The target is the plasmid stabilization system protein ParE from Parabacteroides.

Target sequence: MNNGYNIEWSDQATLDFEEIVQFLFNIWGETIVRKFVRSVDNELIRISTFPYAFPASSLKTGIRRCVLSKFNTIYYQVKDQTIYIVTIHDNRSNPELLKKKL

Starting nanobody, numbered sequentially along the chain: QVQLQESGGGLVQAGGSLRLSCAASGTLFEYYRMGWYRQAPGKQREWVAGINFTKNTDYADFVKGRFTISRDNAKNTVFLQMNSLKPEDTAVYYCNRARRGGGTVEGPWGKGTQVTVSS

Structure prediction before any mutation:
């Protein structure tokens, strides 16, 4: 249910999603991919429902974060009536990479 | 396992049009980036076009402006509308999961669909 909030994906977030899906499929197969995409779908619904309930990121003003798992976190902005997905970050990667994406 | 069935190829005169279809089996189709590739005799398979899960598209330079990739996620199908065909477009065309801008793709591959463009 998206009561006035649209979801838009940045080019970076689209790339991140594609790379995660490709990686999970190649290493673990379709069952793990299904769990991942279901988790993303569920959290996007929660973000659209309660856009300000998730913590702000200290790395950049206006960015909020939603933890998907040990491995991935969604970084997003609320812009007017749009949830703008900035990146889906690999929590184990270099923190400097995250700064460049935000 | 993903199975891929290409169709819609044929013989056409230069300047003509064809619409290729690719039926993909399995679940999760809507989440994958899909693409079209082609292989002429004696040449390596090369990337032609791609479409991601948000339906953004990209194209190889040699086909830009002439081909349009699209998808129907409800039918697990990817399409390639091919206009203004040239003899150099003659090849077997394949669909598969793809990376942005092309790149190596592991199998499986379908049988492909032959496109032959006469002058």
């Amino acid at each position: 249910m998206n009561n006035g909030y649209n979801i838009e994906w940045s080019d970076q977030a689209t790339l991140d999603f594609e790379e995660i899906v490709q990686f999970l499929f190649n290493i673990w197969g379709e069952t793990i991919v299904r769990k991942f995409v279901r988790s993303v779908d569920n959290e996007l619904i929660r973000i659209s429902t309660f856009p300000y309930a998730f913590p702000a990121s200290s790395l950049k003003t206006g960015i909020r974060r939603c933890v998907l798992s040990k491995f991935n976190t969604i970084y997003y902005q609320v812009k007017d009536q749009t949830i703008y997905i900035v990146t889906i970050h690999d929590n184990r990667s270099n923190p400097e990479l995250l700064k460049k994406k935000l | 396992q993903v199975q891929l069935q290409e169709s819609g190829g044929g013989l056409v005169q230069a300047g003509g049009s064809l619409r290729l279809s690719c039926a993909a089996s399995g679940t999760l189709f809507e989440y994958y980036r899909m693409g079209w590739y082609r292989q002429a005799p004696g040449k390596q398979r090369e990337w032609v076009a791609g479409i991601n899960f948000t339906k953004n598209t990209d194209y190889a330079d040699f086909v830009k402006g002439r081909f349009t990739i699209s998808r129907d996620n409800a039918k697990n199908t990817v399409f390639l509308q091919m206009n203004s065909l040239k003899p150099e477009d003659t090849a077997v065309y394949y669909c598969n999961r793809a990376r942005r801008g092309g790149g190596t793709v592991e199998g499986p591959w379908g049988k492909g669909t032959q496109v032959t463009v006469s002058s």

Every structure and binding effect here is computed, not measured.

The first mutant swaps the binder's tyrosine 31 to phenylalanine. This CDR1 tyrosine rests on target Phe17 and Val37 and hydrogen-bonds to Asp41. The predicted grip on ParE loosens, so the starting design remains the baseline. No reliable pose emerges, but losing the hydroxyl's bond to Asp41 is a plausible cost in this setting.

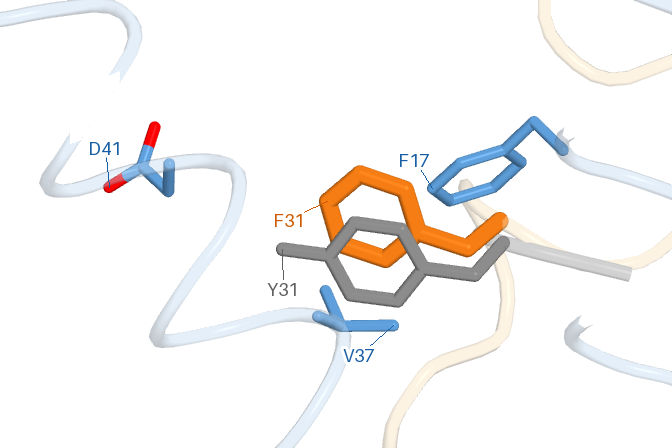
Tyrosine 31 (old side chain, gray) to phenylalanine (new, orange), with target Phe17, Val37 and Asp41 in blue. Dashes in these pictures mark polar contacts in a single prediction; the description keeps to bonds found in a majority of the models.

Next come leucine 28 to isoleucine and tyrosine 32 to isoleucine, both in CDR1. The leucine lies against target Glu30, Val33 and Arg34, the tyrosine against Val21. The computed verdict is strongly detrimental. The complex is too uncertain to interpret, and neither swap can be blamed alone.

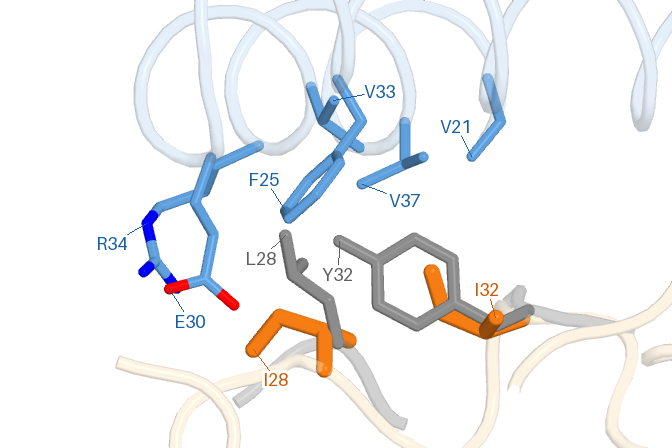
Isoleucines at 28 and 32, laid onto the baseline pose near target Val21, Val33 and Arg34.

Another mutant combines threonine 27 to tyrosine, leucine 28 to isoleucine, tyrosine 31 to glutamate and glutamate 106 to methionine. The threonine hydrogen-bonds to target Arg34, the leucine and tyrosine lie on ParE's helices, and the CDR3 glutamate has no stable partner. In the prediction, these swaps appear to impair binding severely. The pose is unresolved, though a carboxylate would probably sit badly beside target Phe17 and Asp41.

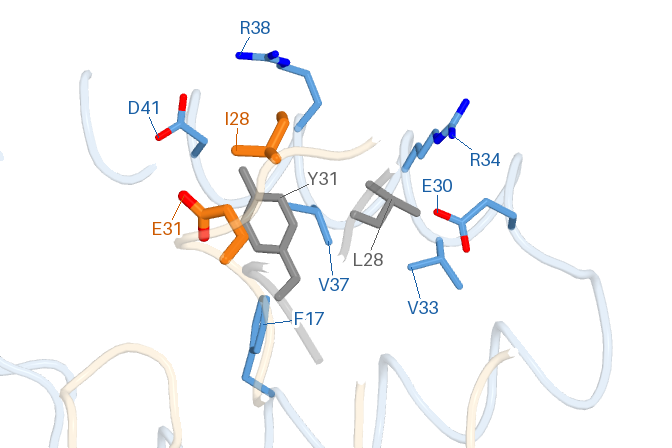
Tyrosine 31 to glutamate and leucine 28 to isoleucine, with target Phe17, Val33 and Asp41.

Tyrosine 31 to threonine comes with asparagine 52 to lysine, phenylalanine 53 to leucine and arginine 99 to lysine. In CDR2, the asparagine touches target Thr14 and hydrogen-bonds to Glu18, while the phenylalanine covers Trp9, Thr14, Phe17 and Glu18. The arginine only grazes target Gln22 and Asn26. The modelled grip loosens sharply. There is no dependable structure, but removing two aromatic rings likely sacrifices much packing.

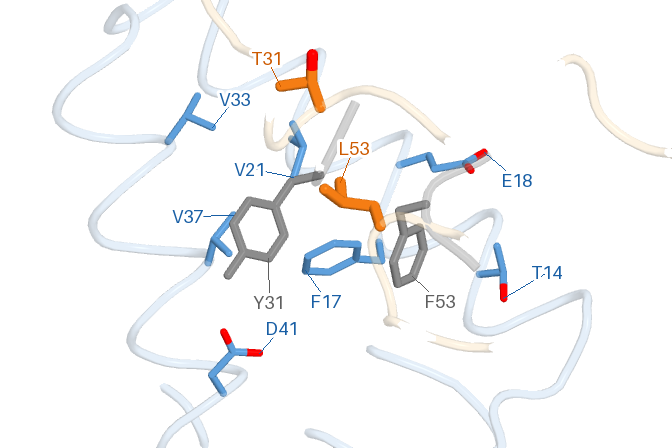
Phenylalanine 53 to leucine and tyrosine 31 to threonine, with target Thr14, Phe17 and Val37.

Threonine 54 to proline alters a CDR2 residue that leans on Trp9, in a target strand. The predicted verdict is detrimental. The nanobody docks differently and the proline finds no lasting contact, perhaps because its constrained backbone suits this version of the loop poorly.

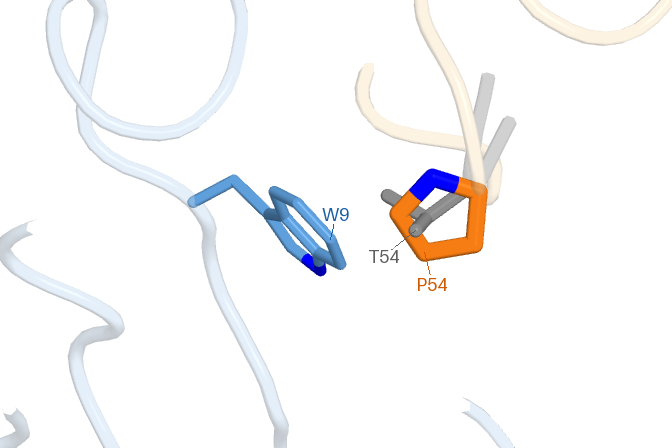
Threonine 54 to proline near target Trp9, with the old binder laid onto the new pose.

In CDR3, arginine 97 to histidine replaces a side chain lying against target Phe25. The swap appears to impair modelled binding. Histidine only brushes that ring, probably for lack of reach, and a new contact between binder Tyr32 and target Val33 does not compensate.

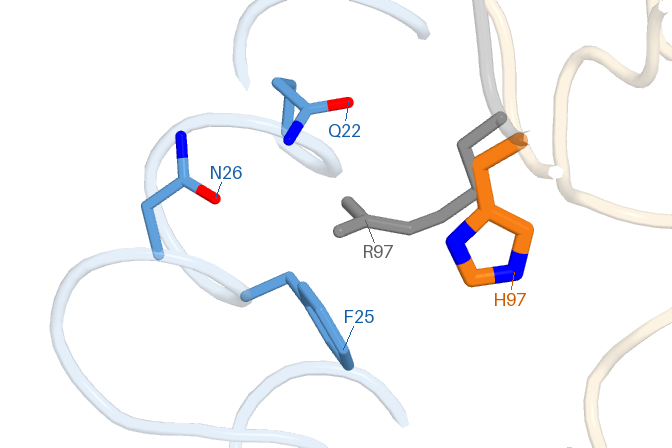
Arginine 97 to histidine, with target Gln22, Phe25 and Asn26.

Tyrosine 32 to phenylalanine takes the hydroxyl off a ring that sits on target Val21. The predicted grip tightens, and this mutant becomes the baseline. Binder Phe32 meets both Val21 and Phe25 of the target, and binder Arg100 gains a salt bridge to target Asp11. A wholly nonpolar ring likely settles better on this greasy stretch of helix.

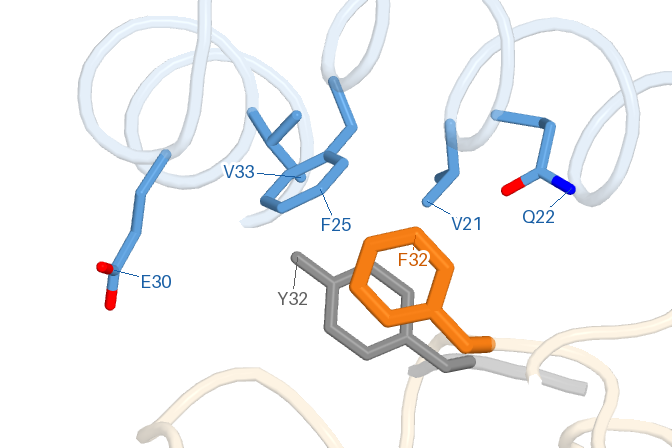
Tyrosine 32 to phenylalanine, with target Val21 and Phe25.

Onto that baseline go tyrosine 31 to phenylalanine, arginine 33 to threonine, threonine 54 to proline and asparagine 56 to glutamine. The tyrosine still holds target Phe17, Val37 and Asp41, and the arginine forms a salt bridge with target Glu18. The threonine now only skims target Thr14, and the asparagine is unengaged. The computed verdict is beneficial, and all four swaps enter the baseline.

In a shifted pose, binder Phe31 nestles among target Phe17, Val21, Val33, Arg34 and Val37. Binder Thr33 hydrogen-bonds to target Glu18 through both backbone and side chain, and Pro54 rests on target Trp9. Binder Gln56 lies along target Glu8 and Trp9, bonding to the latter's backbone. The binder's Glu30 also gains a salt bridge to target Arg34, while its Thr27 loses its hydrogen bonds. Phe31 and Pro54 were each unfavorable alone in the starting design, so their fit probably depends on the new neighbors and pose.

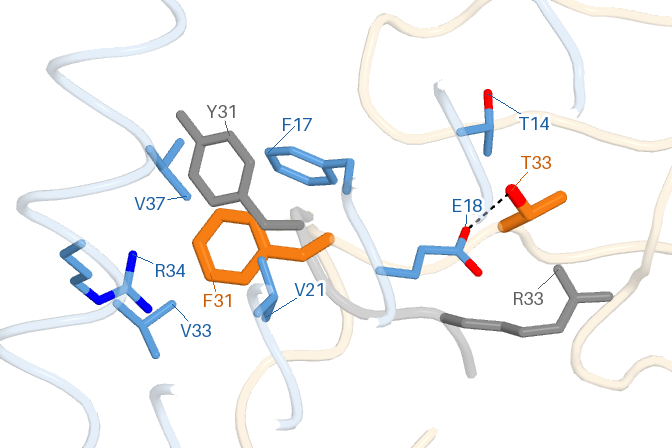
Tyrosine 31 to phenylalanine and arginine 33 to threonine, with target Phe17, Glu18, Val21 and Val37.

Proline 54 to arginine is paired with arginine 97 to glutamate. The proline sits on target Trp9, while the arginine has no regular partner in this baseline. The pair appears to impair predicted binding greatly. Binder Arg54 still reaches Trp9, but the pose moves: Phe31 leaves target Val21, and target Glu18 loses both its packing with Phe32 and its bond to the Thr33 backbone. The cost may thus be paid in CDR1, away from either swap.

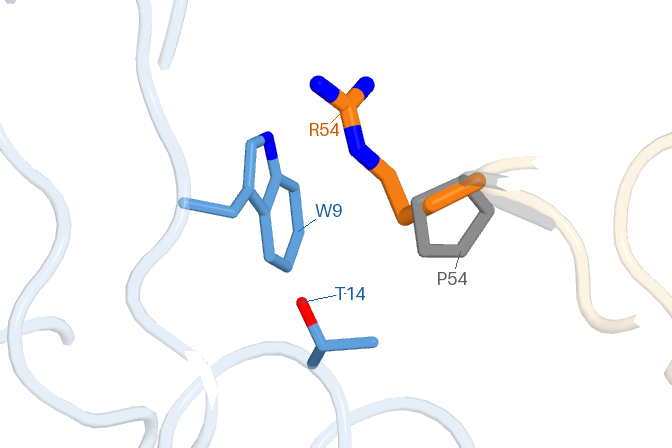
Proline 54 to arginine near target Trp9 and Thr14, with the old binder laid onto the new pose.

The next mutant takes leucine 28 to isoleucine, phenylalanine 31 to isoleucine, phenylalanine 32 to leucine and proline 54 to glycine. On the target, these touch Phe25 and Val33, the patch around Phe17, the stretch from Glu18 to Gln22, and Trp9, respectively. The computed grip becomes far looser. No trustworthy pose results; smaller side chains and a floppier CDR2 could both contribute.

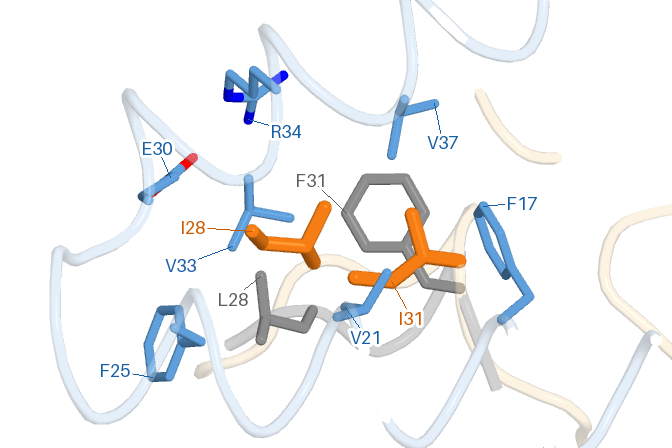
Phenylalanine 31 and leucine 28 each to isoleucine, with target Phe17, Phe25 and Val33.

Leucine 28 to methionine, phenylalanine 31 to leucine and phenylalanine 32 to tyrosine alter the same helix-facing trio, joined by arginine 97 to phenylalanine at an idle position. The predicted verdict is heavily detrimental. The binder cannot be placed with confidence, which suggests that hydrophobicity alone is not enough and shape matters too.

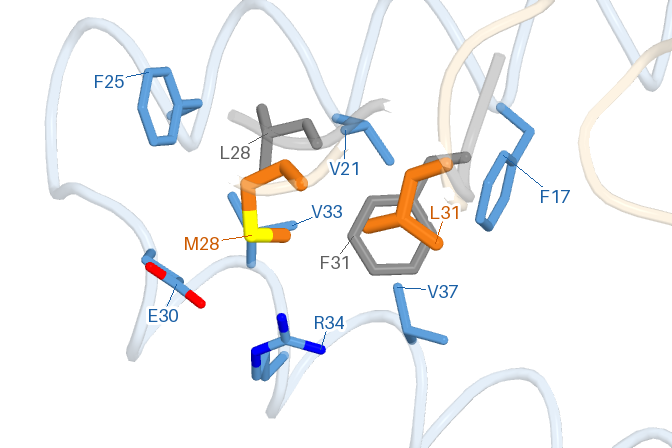
Phenylalanine 31 to leucine and leucine 28 to methionine, with target Phe17, Phe25 and Val37.

Phenylalanine 31 to serine, with arginine 97 to isoleucine, changes the ring spanning ParE's helices and that unengaged CDR3 residue. These swaps appear to weaken modelled binding drastically. Serine keeps target Phe17 and Val21 but loses Val33, Arg34 and Val37, while isoleucine finds no steady partner. The missing ring is the likelier cause.

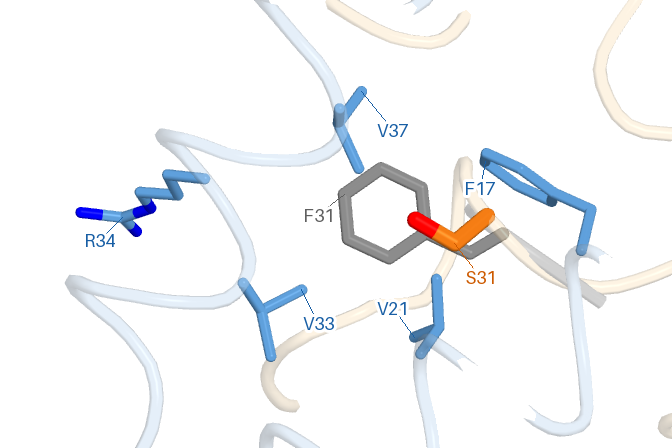
Phenylalanine 31 to serine, with target Phe17, Val21, Val33, Arg34 and Val37.

Within CDR1, leucine 28 to aspartate, phenylalanine 31 to proline, phenylalanine 32 to leucine and threonine 33 to serine come together. The old residues cover the target's nonpolar helical face and bond to its Glu18. The predicted grip slackens greatly. No clear pose is available, but adding charge and removing rings would be expected to suit that face poorly.

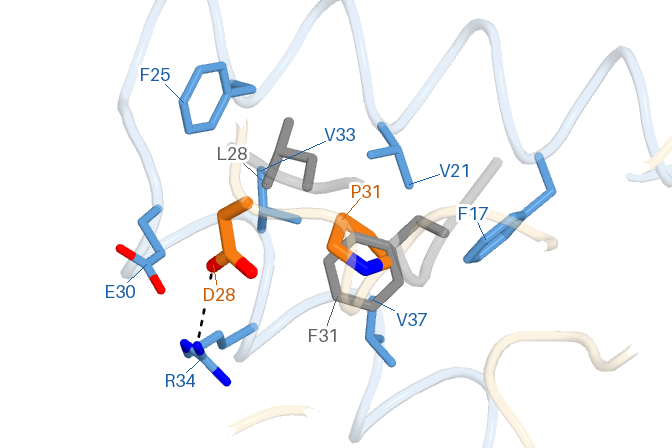
Phenylalanine 31 to proline and leucine 28 to aspartate, with target Phe17, Phe25 and Val33.

Threonine 33 to alanine accompanies asparagine 52 to glycine, phenylalanine 53 to tyrosine and proline 54 to phenylalanine. The first two hydrogen-bond to target Glu18 and Thr14, respectively; the phenylalanine contacts target Trp9, Phe17 and Val37, and the proline Trp9. The computed verdict is strongly detrimental. Alanine and glycine merely graze Glu18. Binder Phe54 spreads over target Trp9, Thr14 and Phe17, and Tyr53 makes a backbone bond to Glu18, but the pose shifts and Phe31 loses target Phe17 and Val21. The new CDR2 contacts apparently cannot repay these losses.

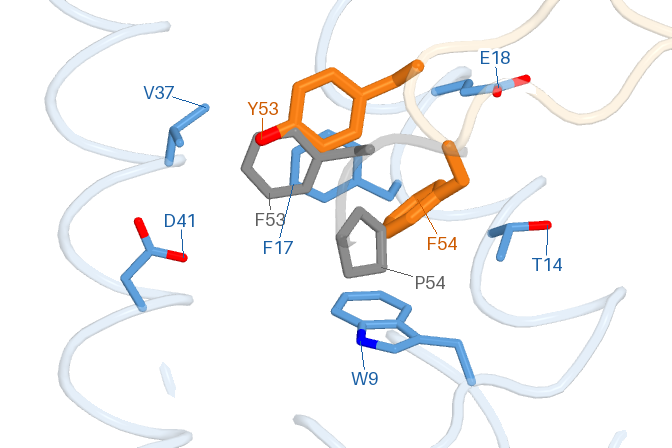
Phenylalanine 53 to tyrosine and proline 54 to phenylalanine, with target Trp9, Thr14, Phe17 and Glu18.

Another mutant has leucine 28 to glutamate, phenylalanine 31 to tyrosine, phenylalanine 53 to glutamine and arginine 97 to serine. All but the arginine lie on nonpolar target surface, from Phe25 across to Trp9. The set appears to impair predicted binding severely. Binder Glu28 retains only target Phe25, Gln53 retains only Phe17, and Tyr31 loses Phe17 and Arg34. More polar side chains probably cover this surface less well.

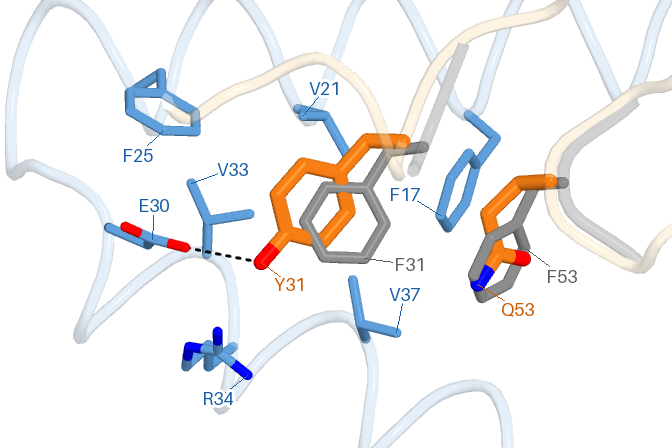
Phenylalanine 31 to tyrosine and phenylalanine 53 to glutamine, with target Phe17, Val21 and Val37.

Glutamate 30 to methionine changes the binder's salt-bridge partner for target Arg34. The modelled grip loosens dramatically. The pose is uncertain, but methionine cannot pair with a charge, so this lone swap points to the salt bridge as an important anchor.

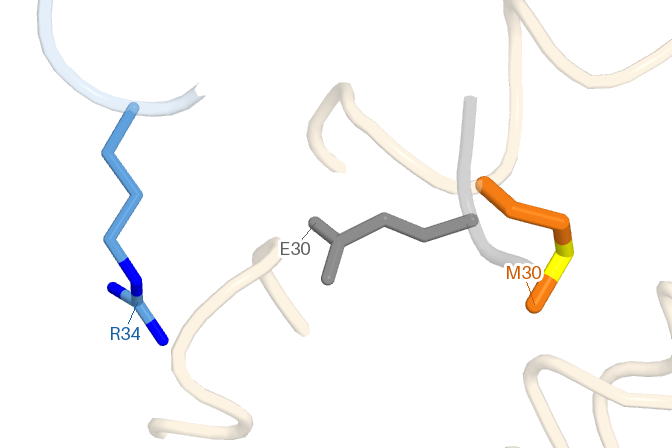
Glutamate 30 to methionine, with target Arg34.

Phenylalanine 31 to tyrosine and phenylalanine 53 to methionine alter the rings that share target Phe17 and Val37. The predicted verdict is detrimental. Tyrosine gains a hydrogen bond to target Arg34 but leaves Phe17, and methionine holds target Trp9 and Phe17 but not Val37. The two phenylalanines seem to fill this space more snugly.

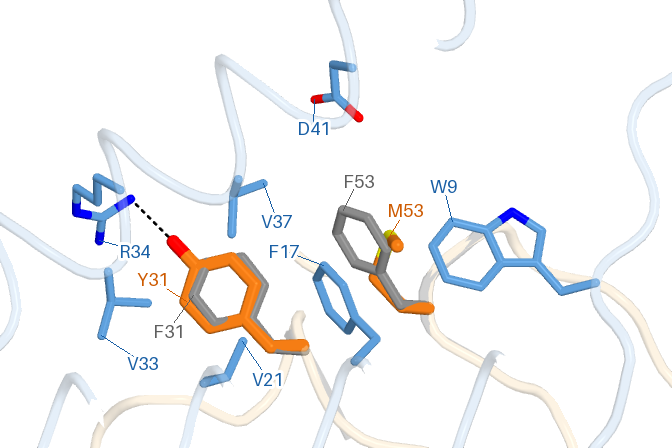
Phenylalanine 31 to tyrosine and phenylalanine 53 to methionine, with target Trp9, Phe17, Arg34 and Val37.

Leucine 28 to isoleucine is combined with glycine 101 to arginine. The leucine touches target Phe25 and Val33, and the CDR3 glycine makes no persistent contact. The pair appears to improve predicted binding and joins the baseline. Isoleucine keeps only Phe25, binder Thr27 gains a backbone hydrogen bond to target Arg34, and Arg101 just reaches target Asp11. That bond or the added charge near an acid may help, but the contacts do not settle which swap matters.

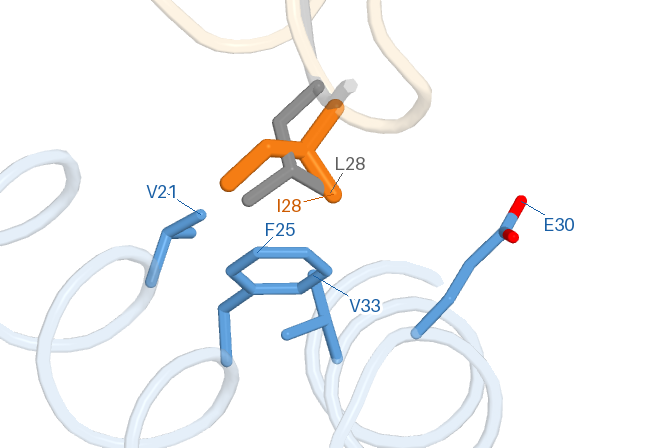
Leucine 28 to isoleucine, with target Phe25 and Val33.

Isoleucine 28 to leucine then comes with phenylalanine 31 to tyrosine, phenylalanine 32 to arginine and asparagine 52 to threonine. The isoleucine meets target Phe25, the rings flank Val21, and the asparagine bonds to Thr14. The computed grip loosens. Leucine and tyrosine still pack broadly, but binder Arg32 trades the ring's packing for a hydrogen bond to target Gln22, and Thr52 touches Thr14 without bonding. The salt bridge from binder Glu30 to target Arg34 also disappears, and any of these losses could contribute.

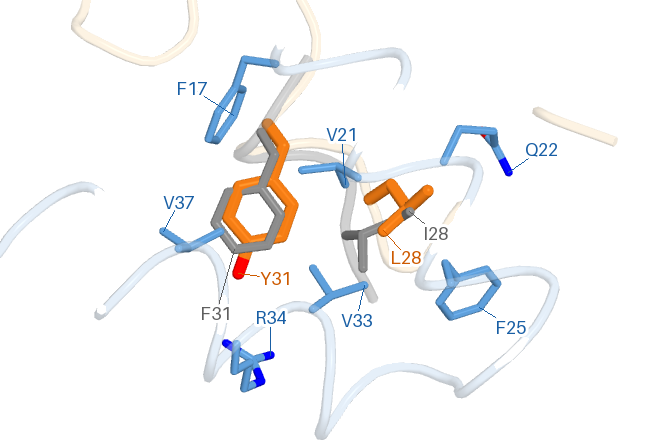
Phenylalanine 31 to tyrosine and isoleucine 28 to leucine, with target Val21, Gln22, Phe25 and Arg34.

The best design overall carries Ile28, Phe31, Phe32, Thr33, Pro54, Gln56 and Arg101. It is predicted to bind far better than the starting nanobody, with a confidently modelled interface.

Final sequence: QVQLQESGGGLVQAGGSLRLSCAASGTIFEFFTMGWYRQAPGKQREWVAGINFPKQTDYADFVKGRFTISRDNAKNTVFLQMNSLKPEDTAVYYCNRARRRGGTVEGPWGKGTQVTVSS

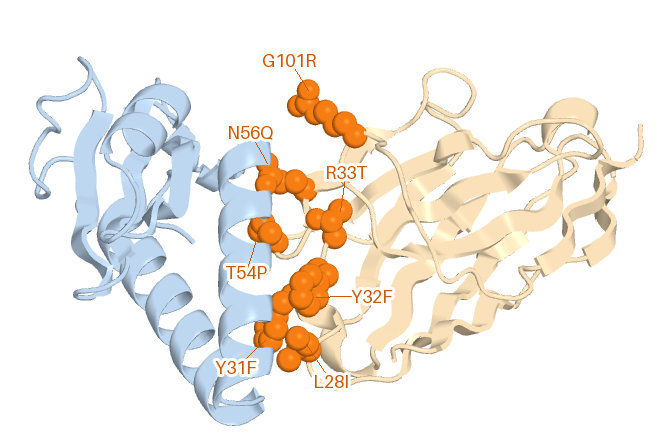
The final complex, with ParE pale blue, the nanobody pale orange and side chains that differ from the start as orange spheres.

The predictions favor an aromatic core against ParE's helices. Binder Phe31 and Phe53 share target Phe17 and Val37, Phe32 covers target Val21, and an aliphatic residue at 28 meets target Phe25. Around that core they favor matched polar groups: an acid at binder position 30 for target Arg34, threonine at 33 for Glu18, asparagine at 52 for Thr14 and arginine at 100 for Asp11. Binder Pro54 and Gln56 extend the interface onto the target's Trp9 strand, although their benefit is seen only within a group of swaps.

The predictions disfavor mutants that shrink the core rings, put polar or charged groups on the nonpolar face, or remove the acid at 30. They also depend on context: Ile28, Phe31 and Pro54 each appear in poorer mutants as well as in the best design, so a swap is worth revisiting once its surroundings change.